# Mutating a minibinder against an AcrR family regulator

The target is an AcrR family transcriptional regulator from Microbacteriaceae.

Target sequence: MAAPRTKYGTGREMLLEAAVRVVAQHGLHGMTFRKVADEAGVNNSLVSHHFGSLPALAAGALDWSVSTALRDSHLPAFADSEQEYRDALRSTLADELDLHVYQYEMVLEASRDESLRPQIVDLYARYTAEIERSVFGDQPSRADRAAARAIFAAIDGLVLQFVGGAITPEDFDESVSAIWRYAESIRAGEAS

Starting binder: MRKRPLTKAEKKRLKKLEKRLDKLIEERKKAKEAGGPGSSFLYFLLTLQIIMTYREIQNIKNR

Computed backbone of the complex, before any changes:
């Protein structure tokens, strides 16, 4: 099936997901209400009614993309068989990199549009907080937050390299193993 | 989207990637079952590895 499918079943979220796909495929300059409506299979006036402006649509899609990426990192698949579980996982992850491509487009746009900066600050804070929680648990020190930012920056750089075609999944694995050992070293040092 | 038969090299690469994907999915399941903060971070990293492997498989199939 070529038609887009929303993971969360609201009309607004369908449009946000469509915006992400449009930008991931055509770049940020290629996003229009018409292209988003075509991607979502709806009337152009419905998109403009929900969002009022392209900046509002872009901001909503950015927030949605971060929430979605973080939720998908915790994927529980409800399934009756291993095959159904694997199919659900593949379906959920099919467009996952488009979320990151969208986010990179918006980060670069923020270098030229300071009005986007609060949203970019929020984006990185949310990802850093997830790393902080996943490595150090519920009571991180100030040093743990700095380490979490460094860990995320390394992961983020590798994702960017992969999206740009510079590395293979195997190259990512090798570098991720180094990041894992660094994080374990910090966590183990705190426990001692 | 271009449709053509897979080359011998592409078939070999796909076989390797599918085996890798199966391994990563199993390791991710083990990480979730283990629990704890270190296991949560491992789960996150394995999720990224799975996503990248899946994207490479799709790129080859849609070439």

All structures and binding effects described here are computed, not measured.

## The loop and the flanking helices

What does G38Q do in the binder's loop?

Prediction: Computed binding is about unchanged. Gly38 only grazes the target, whereas Gln38 lies against target Trp180 and hydrogen-bonds to Glu184 and Arg187. The added contacts bring no clear benefit, and the starting design remains the running best.

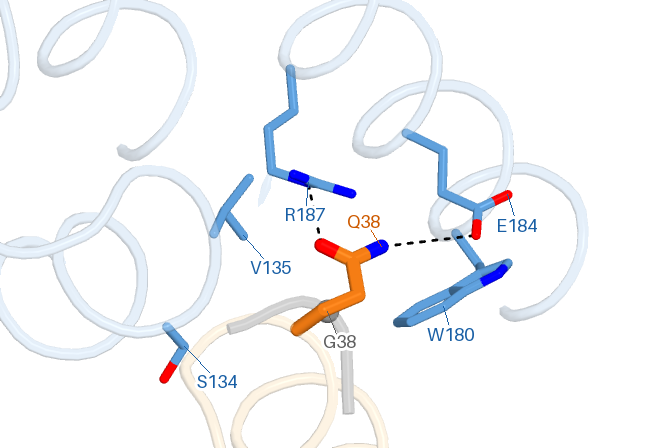
G38Q, with the old residue gray, the new one orange, and target residues including Trp180, Glu184 and Arg187 blue. Dashes in these pictures mark polar contacts in a single prediction; the text goes by what most predictions agree on, which may be fewer bonds.

How does K16H/E18Q, in helix 1, compare?

Prediction: The design is level by the score and is set aside. His16 hydrogen-bonds to target Glu170, which Lys16 hardly reaches, while Gln18 gives up a glancing contact with target Arg90.

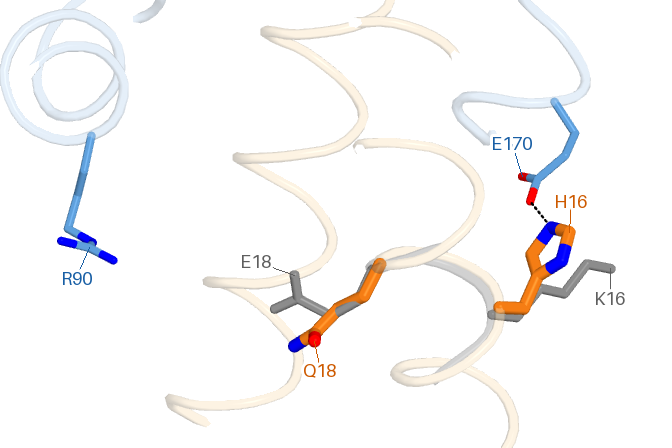
K16H/E18Q beside target Arg90 and Glu170.

What follows from D22E/M52F, one mutation in each helix?

Prediction: Expected affinity holds steady, and neither mutation is kept. Asp22's salt bridge to target Arg86 disappears, leaving Glu22 near the like-charged target Glu82. Phe52 keeps most of methionine's hydrophobic neighbors, exchanging target Pro169 for Leu97.

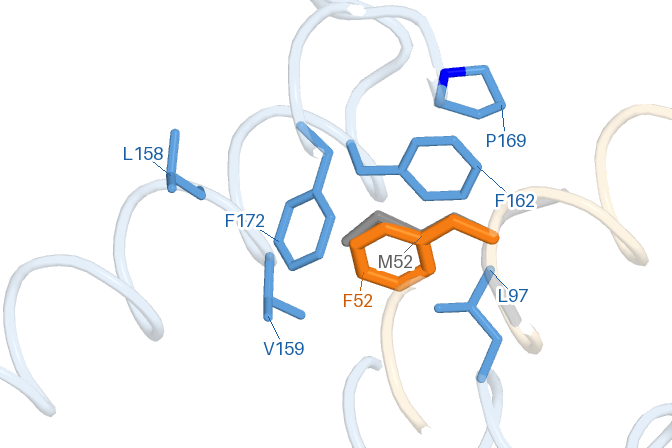
M52F among target Leu97, Val159, Phe162, Pro169 and Phe172.

## Helix 2 and the target's hydrophobic surface

What happens with F41Y/F44L, early in helix 2?

Prediction: Computed binding goes down. Both phenylalanines contact target Ile131 and Ile155, and Phe41 also reaches Val135 and Trp180. The variant cannot be placed reliably. A hydroxyl in nonpolar surroundings or the loss of a ring could be responsible.

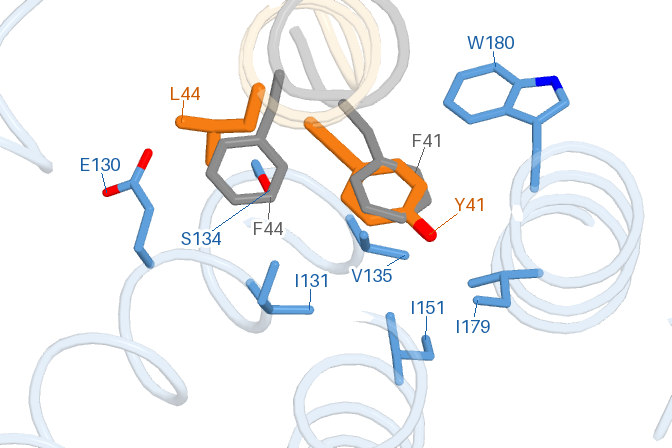
F41Y/F44L with target Ile131, Val135, Ile151 and Trp180.

How does Y43F/E56F, at opposite ends of helix 2, fare?

Prediction: It roughly ties with the running best and is not adopted. Phe43 loses tyrosine's contacts with target Ser73 and His74 and its hydrogen bond to the Leu75 backbone. Phe56 extends beyond target Pro169 to Phe162, Ile167 and Thr168, so loss and gain may cancel.

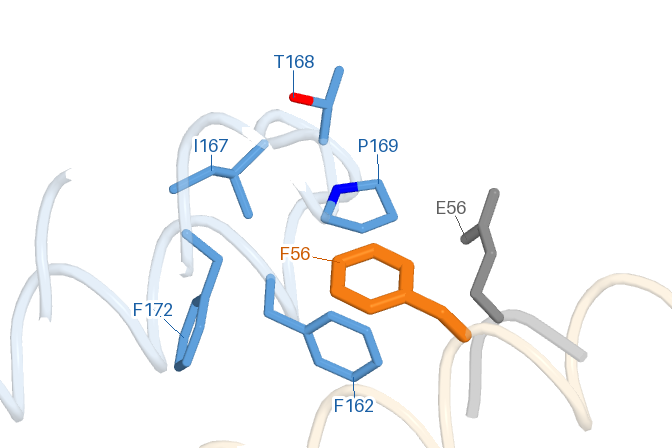
E56F near target Phe162, Ile167, Thr168 and Pro169.

What if M52F is paired with a different helix 1 mutation, as I25L/M52F?

Prediction: Computed binding again scarcely moves, so the starting design stays. Leu25 retains target Leu89 but loses Tyr85, and Phe52 loses target Pro169. Neither pairing suggests an advantage for a ring at binder position 52.

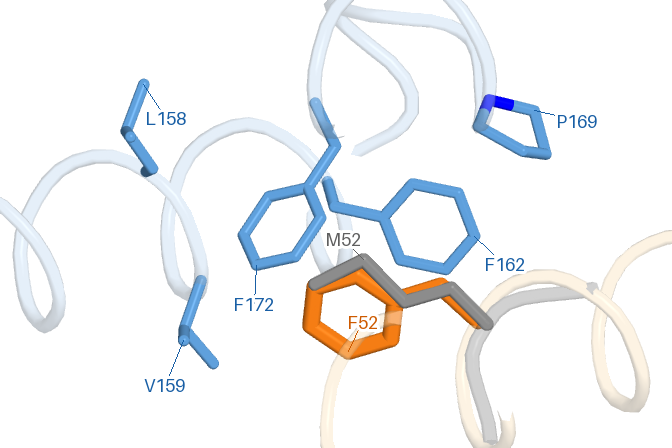
M52F beside target Val159, Phe162, Pro169 and Phe172.

What is the effect of L21D/L48Y, in helices 1 and 2?

Prediction: The pair is expected to reduce affinity. Leu21 has no stable target contact, Leu48 rests on target Phe172, and the variant's binding position is uncertain. Tyrosine may crowd the interface, or aspartate, a poor helix former, may unsettle the binder.

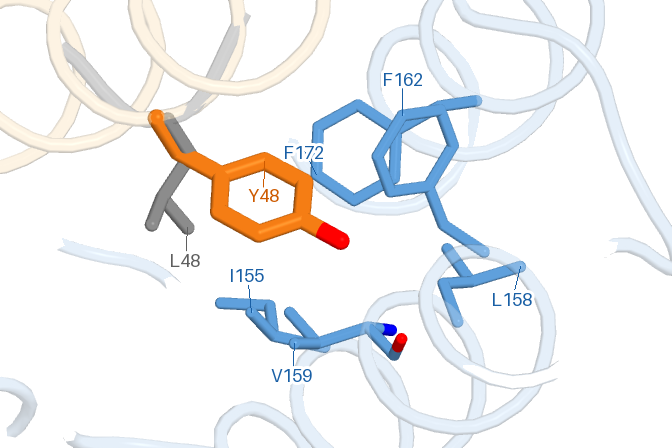
L48Y overlaid on the earlier pose, with target Val159, Phe162 and Phe172.

What does I51A/M52A do in helix 2?

Prediction: Computed binding goes up, making this the running best. Ala51 keeps target Glu96 and Leu97 but releases Leu93; Ala52 keeps target Phe162 and Phe172 but releases Val159 and Pro169. Binder Gly38 gains a backbone hydrogen bond to target Ser134. Small, helix-favoring side chains may let the binder settle better, though neither mutation is tested alone.

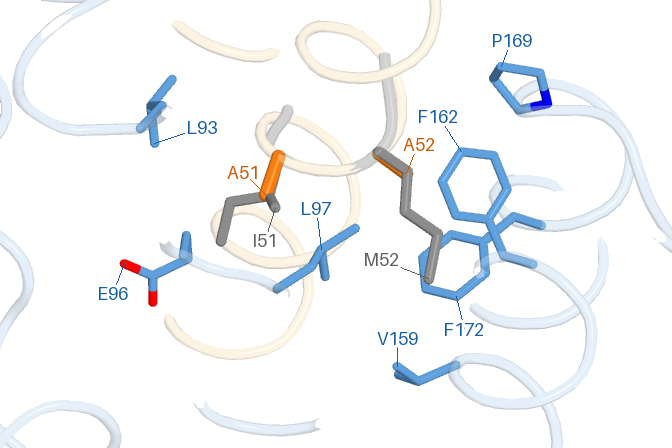
I51A/M52A with target Leu93, Glu96, Leu97, Phe162 and Phe172.

With both alanines carried forward, what does R13L/F41L do across the two helices?

Prediction: Expected affinity is much the same, and the pair is dropped. Leu13 cannot reproduce arginine's salt bridge to target Glu170. Leu41 loses target Ile155 and Ala183 but preserves the other hydrophobic contacts and adds a backbone hydrogen bond to Ser134.

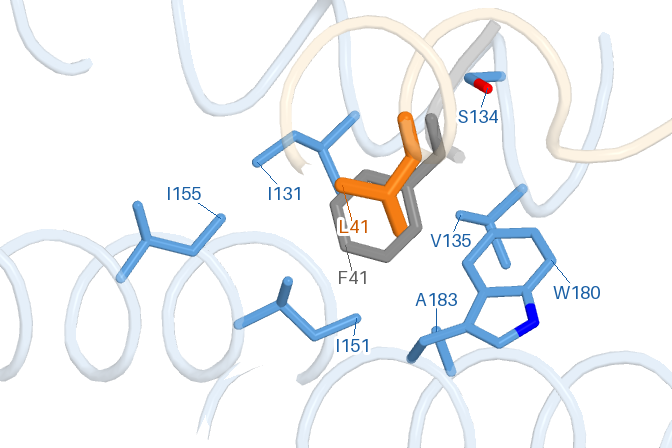
F41L among target Ile131, Ser134, Ile151, Ile155 and Trp180.

How does R20K/Y43S, in helices 1 and 2, compare?

Prediction: It is superior by the score and becomes the running best. Lys20 keeps the salt bridge to target Asp173 but leaves Glu170. Ser43 loses tyrosine's contact with target Asp72, while binder Thr47 meets target Leu93. These contacts do not readily explain the gain.

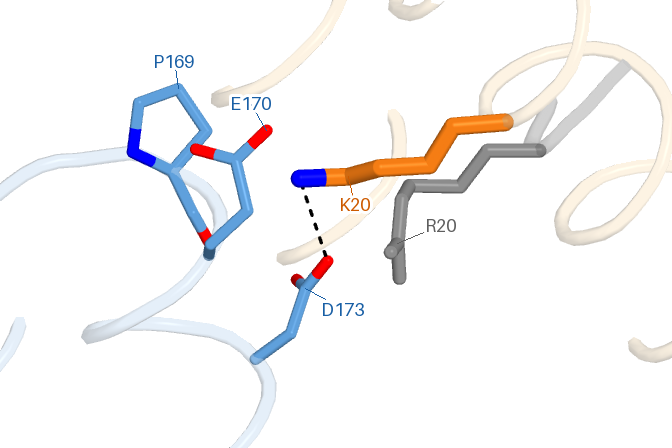
R20K beside target Pro169, Glu170 and Asp173.

What happens with L45E alone, in helix 2?

Prediction: This mutation is predicted to destabilize the complex severely. Leu45 sits among target Ile155, Val176 and Trp180, and no dependable pose emerges with glutamate. Burying a charge among these nonpolar side chains probably strips away its water without supplying a partner.

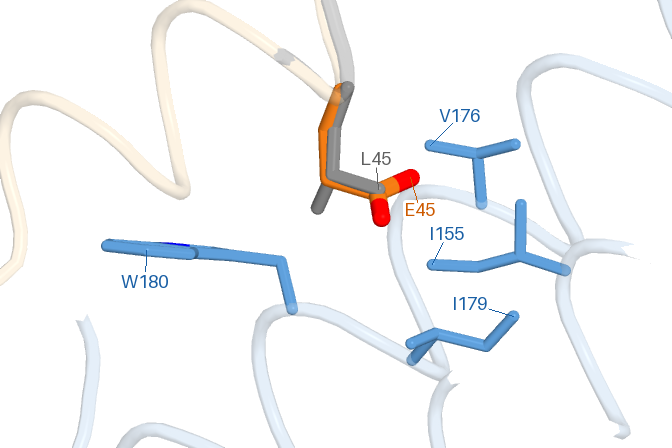
L45E overlaid on the earlier pose, with target Ile155, Val176 and Trp180.

## Helix 1 and its neighbors

What does K32T do, late in helix 1?

Prediction: It is expected to enhance affinity and joins the running best. Lys32 only brushes target Leu75, whereas Thr32 rests against Ala77 in the same target loop. A compact side chain with a methyl group may suit this nonpolar spot. Binder Lys20 and Gln49 also gain contacts with target Asp173.

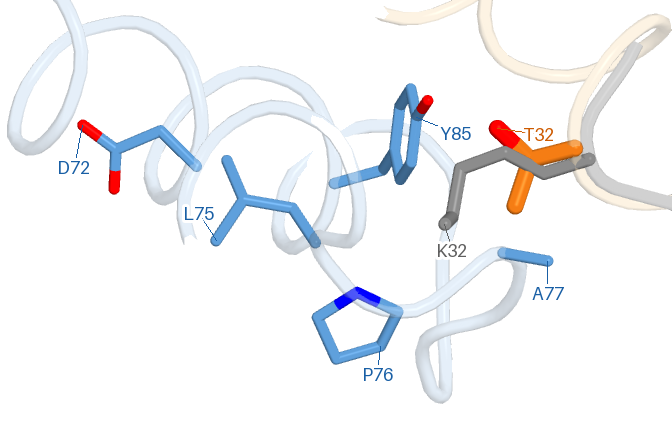
K32T near target Leu75, Pro76 and Ala77.

How does I25S/L42A, one mutation per helix, fare?

Prediction: The design is inferior by the score. Ser25 keeps target Arg86 but loses Tyr85 and Leu89, and binder Lys29 loses its salt bridge to target Glu82. Ala42, like leucine, touches target Trp180. Reduced hydrophobic coverage at either site is a plausible cause.

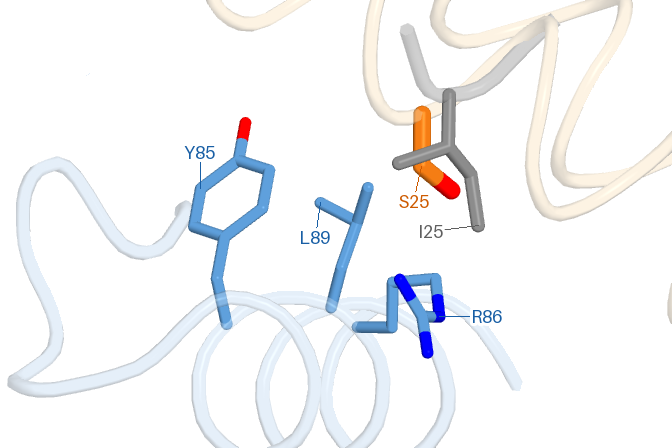
I25S beside target Tyr85, Arg86 and Leu89.

What follows from L45V/L48I on the neighboring helix 2?

Prediction: Computed binding goes down sharply. Leu45 contacts target Ile155, Val176 and Trp180, and Leu48 meets target His100 and Phe172; their replacements cannot be located with confidence. Both remain hydrophobic, which suggests that reach or branching near the backbone matters too.

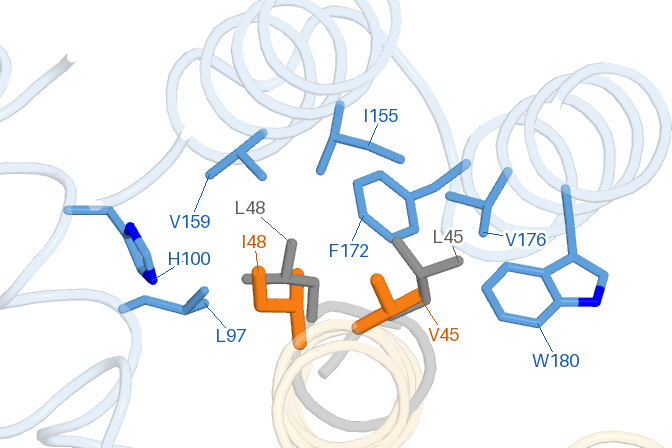
L45V/L48I with target His100, Ile155, Phe172, Val176 and Trp180.

What is the effect of R13H, early in helix 1?

Prediction: It is expected to reduce affinity greatly. His13 loses the salt bridge to target Glu170, binder Lys20 loses a hydrogen bond to target Pro169, and binder Arg55 leaves target Phe162. Yet R13L/F41L breaks the same bridge with little effect in an earlier background, so that loss is an incomplete explanation.

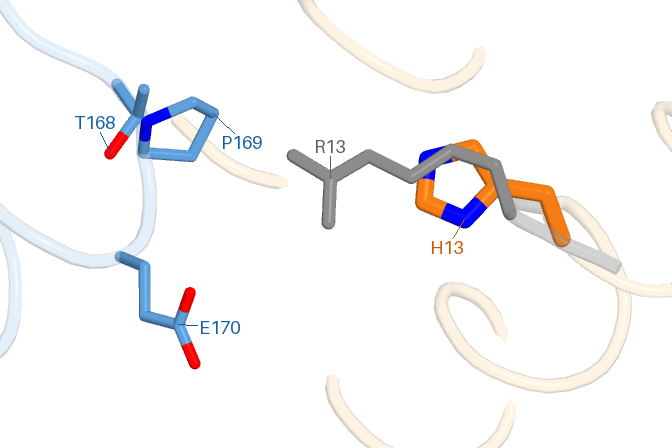
R13H near target Thr168, Pro169 and Glu170.

## Around target Leu93 and Asp173

What does G38S/A51S do in the loop and helix 2?

Prediction: The pair is predicted to destabilize the complex. Ser38 adds a hydrogen bond to target Glu184, and Ser51 bonds to the target Leu93 backbone while leaving Glu96. Binder Lys20 and Phe41 lose hydrogen bonds. The new bonds may not repay the cost of removing water from the hydroxyls.

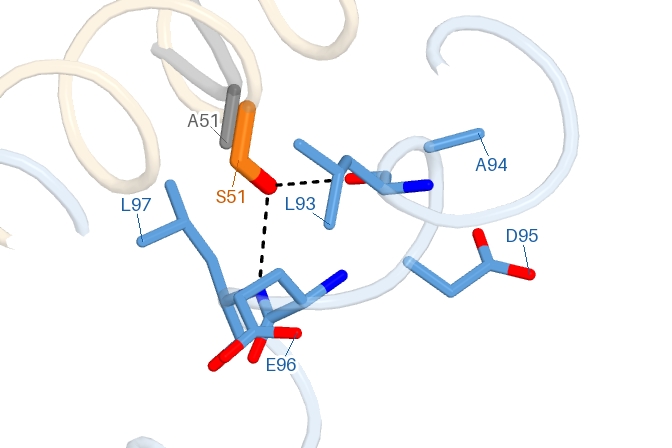
A51S beside target Leu93, Glu96 and Leu97.

How does Q49M/Y54F, in helix 2, compare?

Prediction: It is predicted to stabilize the complex and becomes the running best. Met49 gives up glutamine's hydrogen bond to the target Asp173 backbone but adds contact with Phe172. Where Tyr54 touches target Ala94, Phe54 lies against Leu89, Arg90 and Leu93. Both mutations remove polar groups, and together they plausibly improve hydrophobic packing.

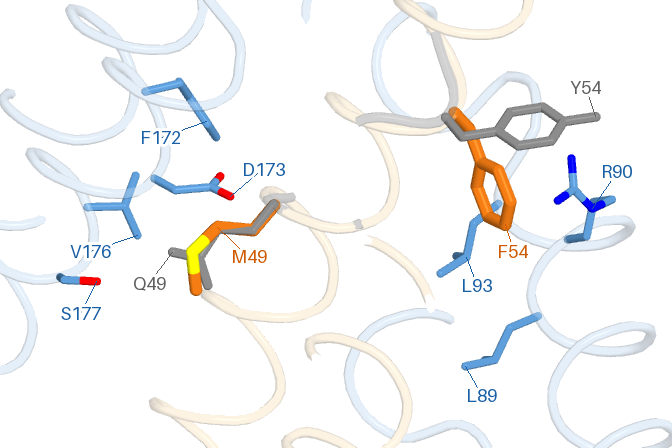
Q49M/Y54F with target Leu89, Arg90, Leu93, Phe172 and Asp173.

What happens with K20Y/D22Q in helix 1?

Prediction: The design is far inferior by the score. Tyr20 replaces a salt bridge to target Asp173 with a hydrogen bond, Gln22 loses the bridge to target Arg86, and binder Glu18 loses its bridge to target Arg90. The combined loss of charge pairing may be responsible, since D22E/M52F tolerates losing the Arg86 bridge.

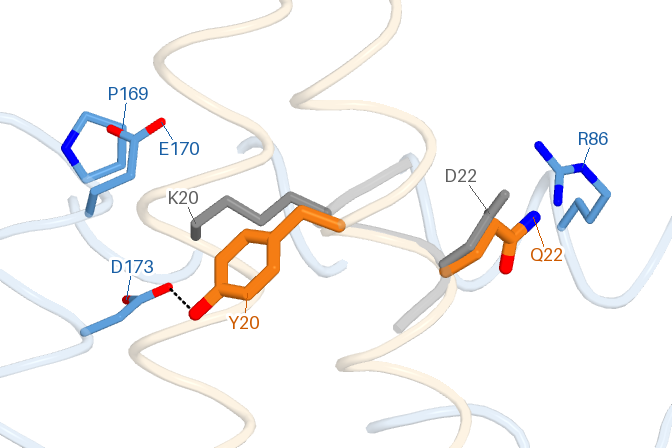
K20Y/D22Q beside target Arg86, Pro169, Glu170 and Asp173.

## The whole interface

The best design overall carries R20K/K32T/Y43S/Q49M/I51A/M52A/Y54F. It is far superior to the start by the score, and its interface is predicted with confidence.

Final binder: MRKRPLTKAEKKRLKKLEKKLDKLIEERKKATEAGGPGSSFLSFLLTLMIAATFREIQNIKNR

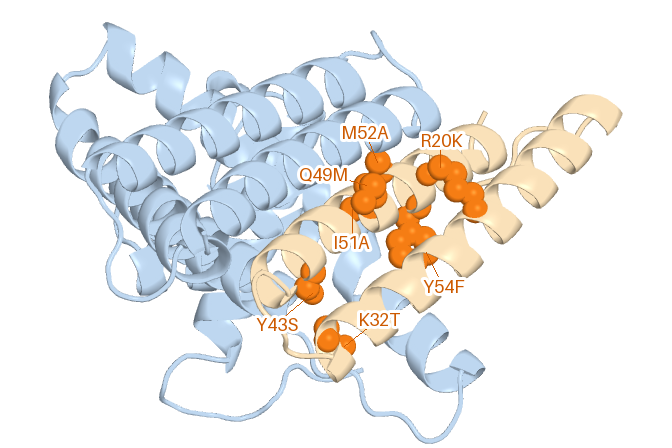
The final complex, with the target pale blue, the binder pale orange and the mutated side chains as orange spheres.

The predictions favor a hydrophobic face on binder helix 2, with Phe41, Phe44, Leu45 and Leu48 covering the target surface around Ile155, Phe172 and Trp180. Leucine may also serve at position 41. Farther along, they favor small alanines at 51 and 52, flanked by nonpolar Met49 and Phe54.

On helix 1, they favor a hydrophobic residue at 25, threonine at 32, and complementary charges: binder Arg13, Lys20 and Asp22 opposite target Glu170, Asp173 and Arg86, respectively.

The clearest mutations to avoid are glutamate at binder position 45 and histidine at 13. Evidence from pairs also argues against beta-branched residues at 45 and 48, shrinking 25 and 42, neutralizing 20 and 22, and adding hydroxyls at 41, 48 or 51.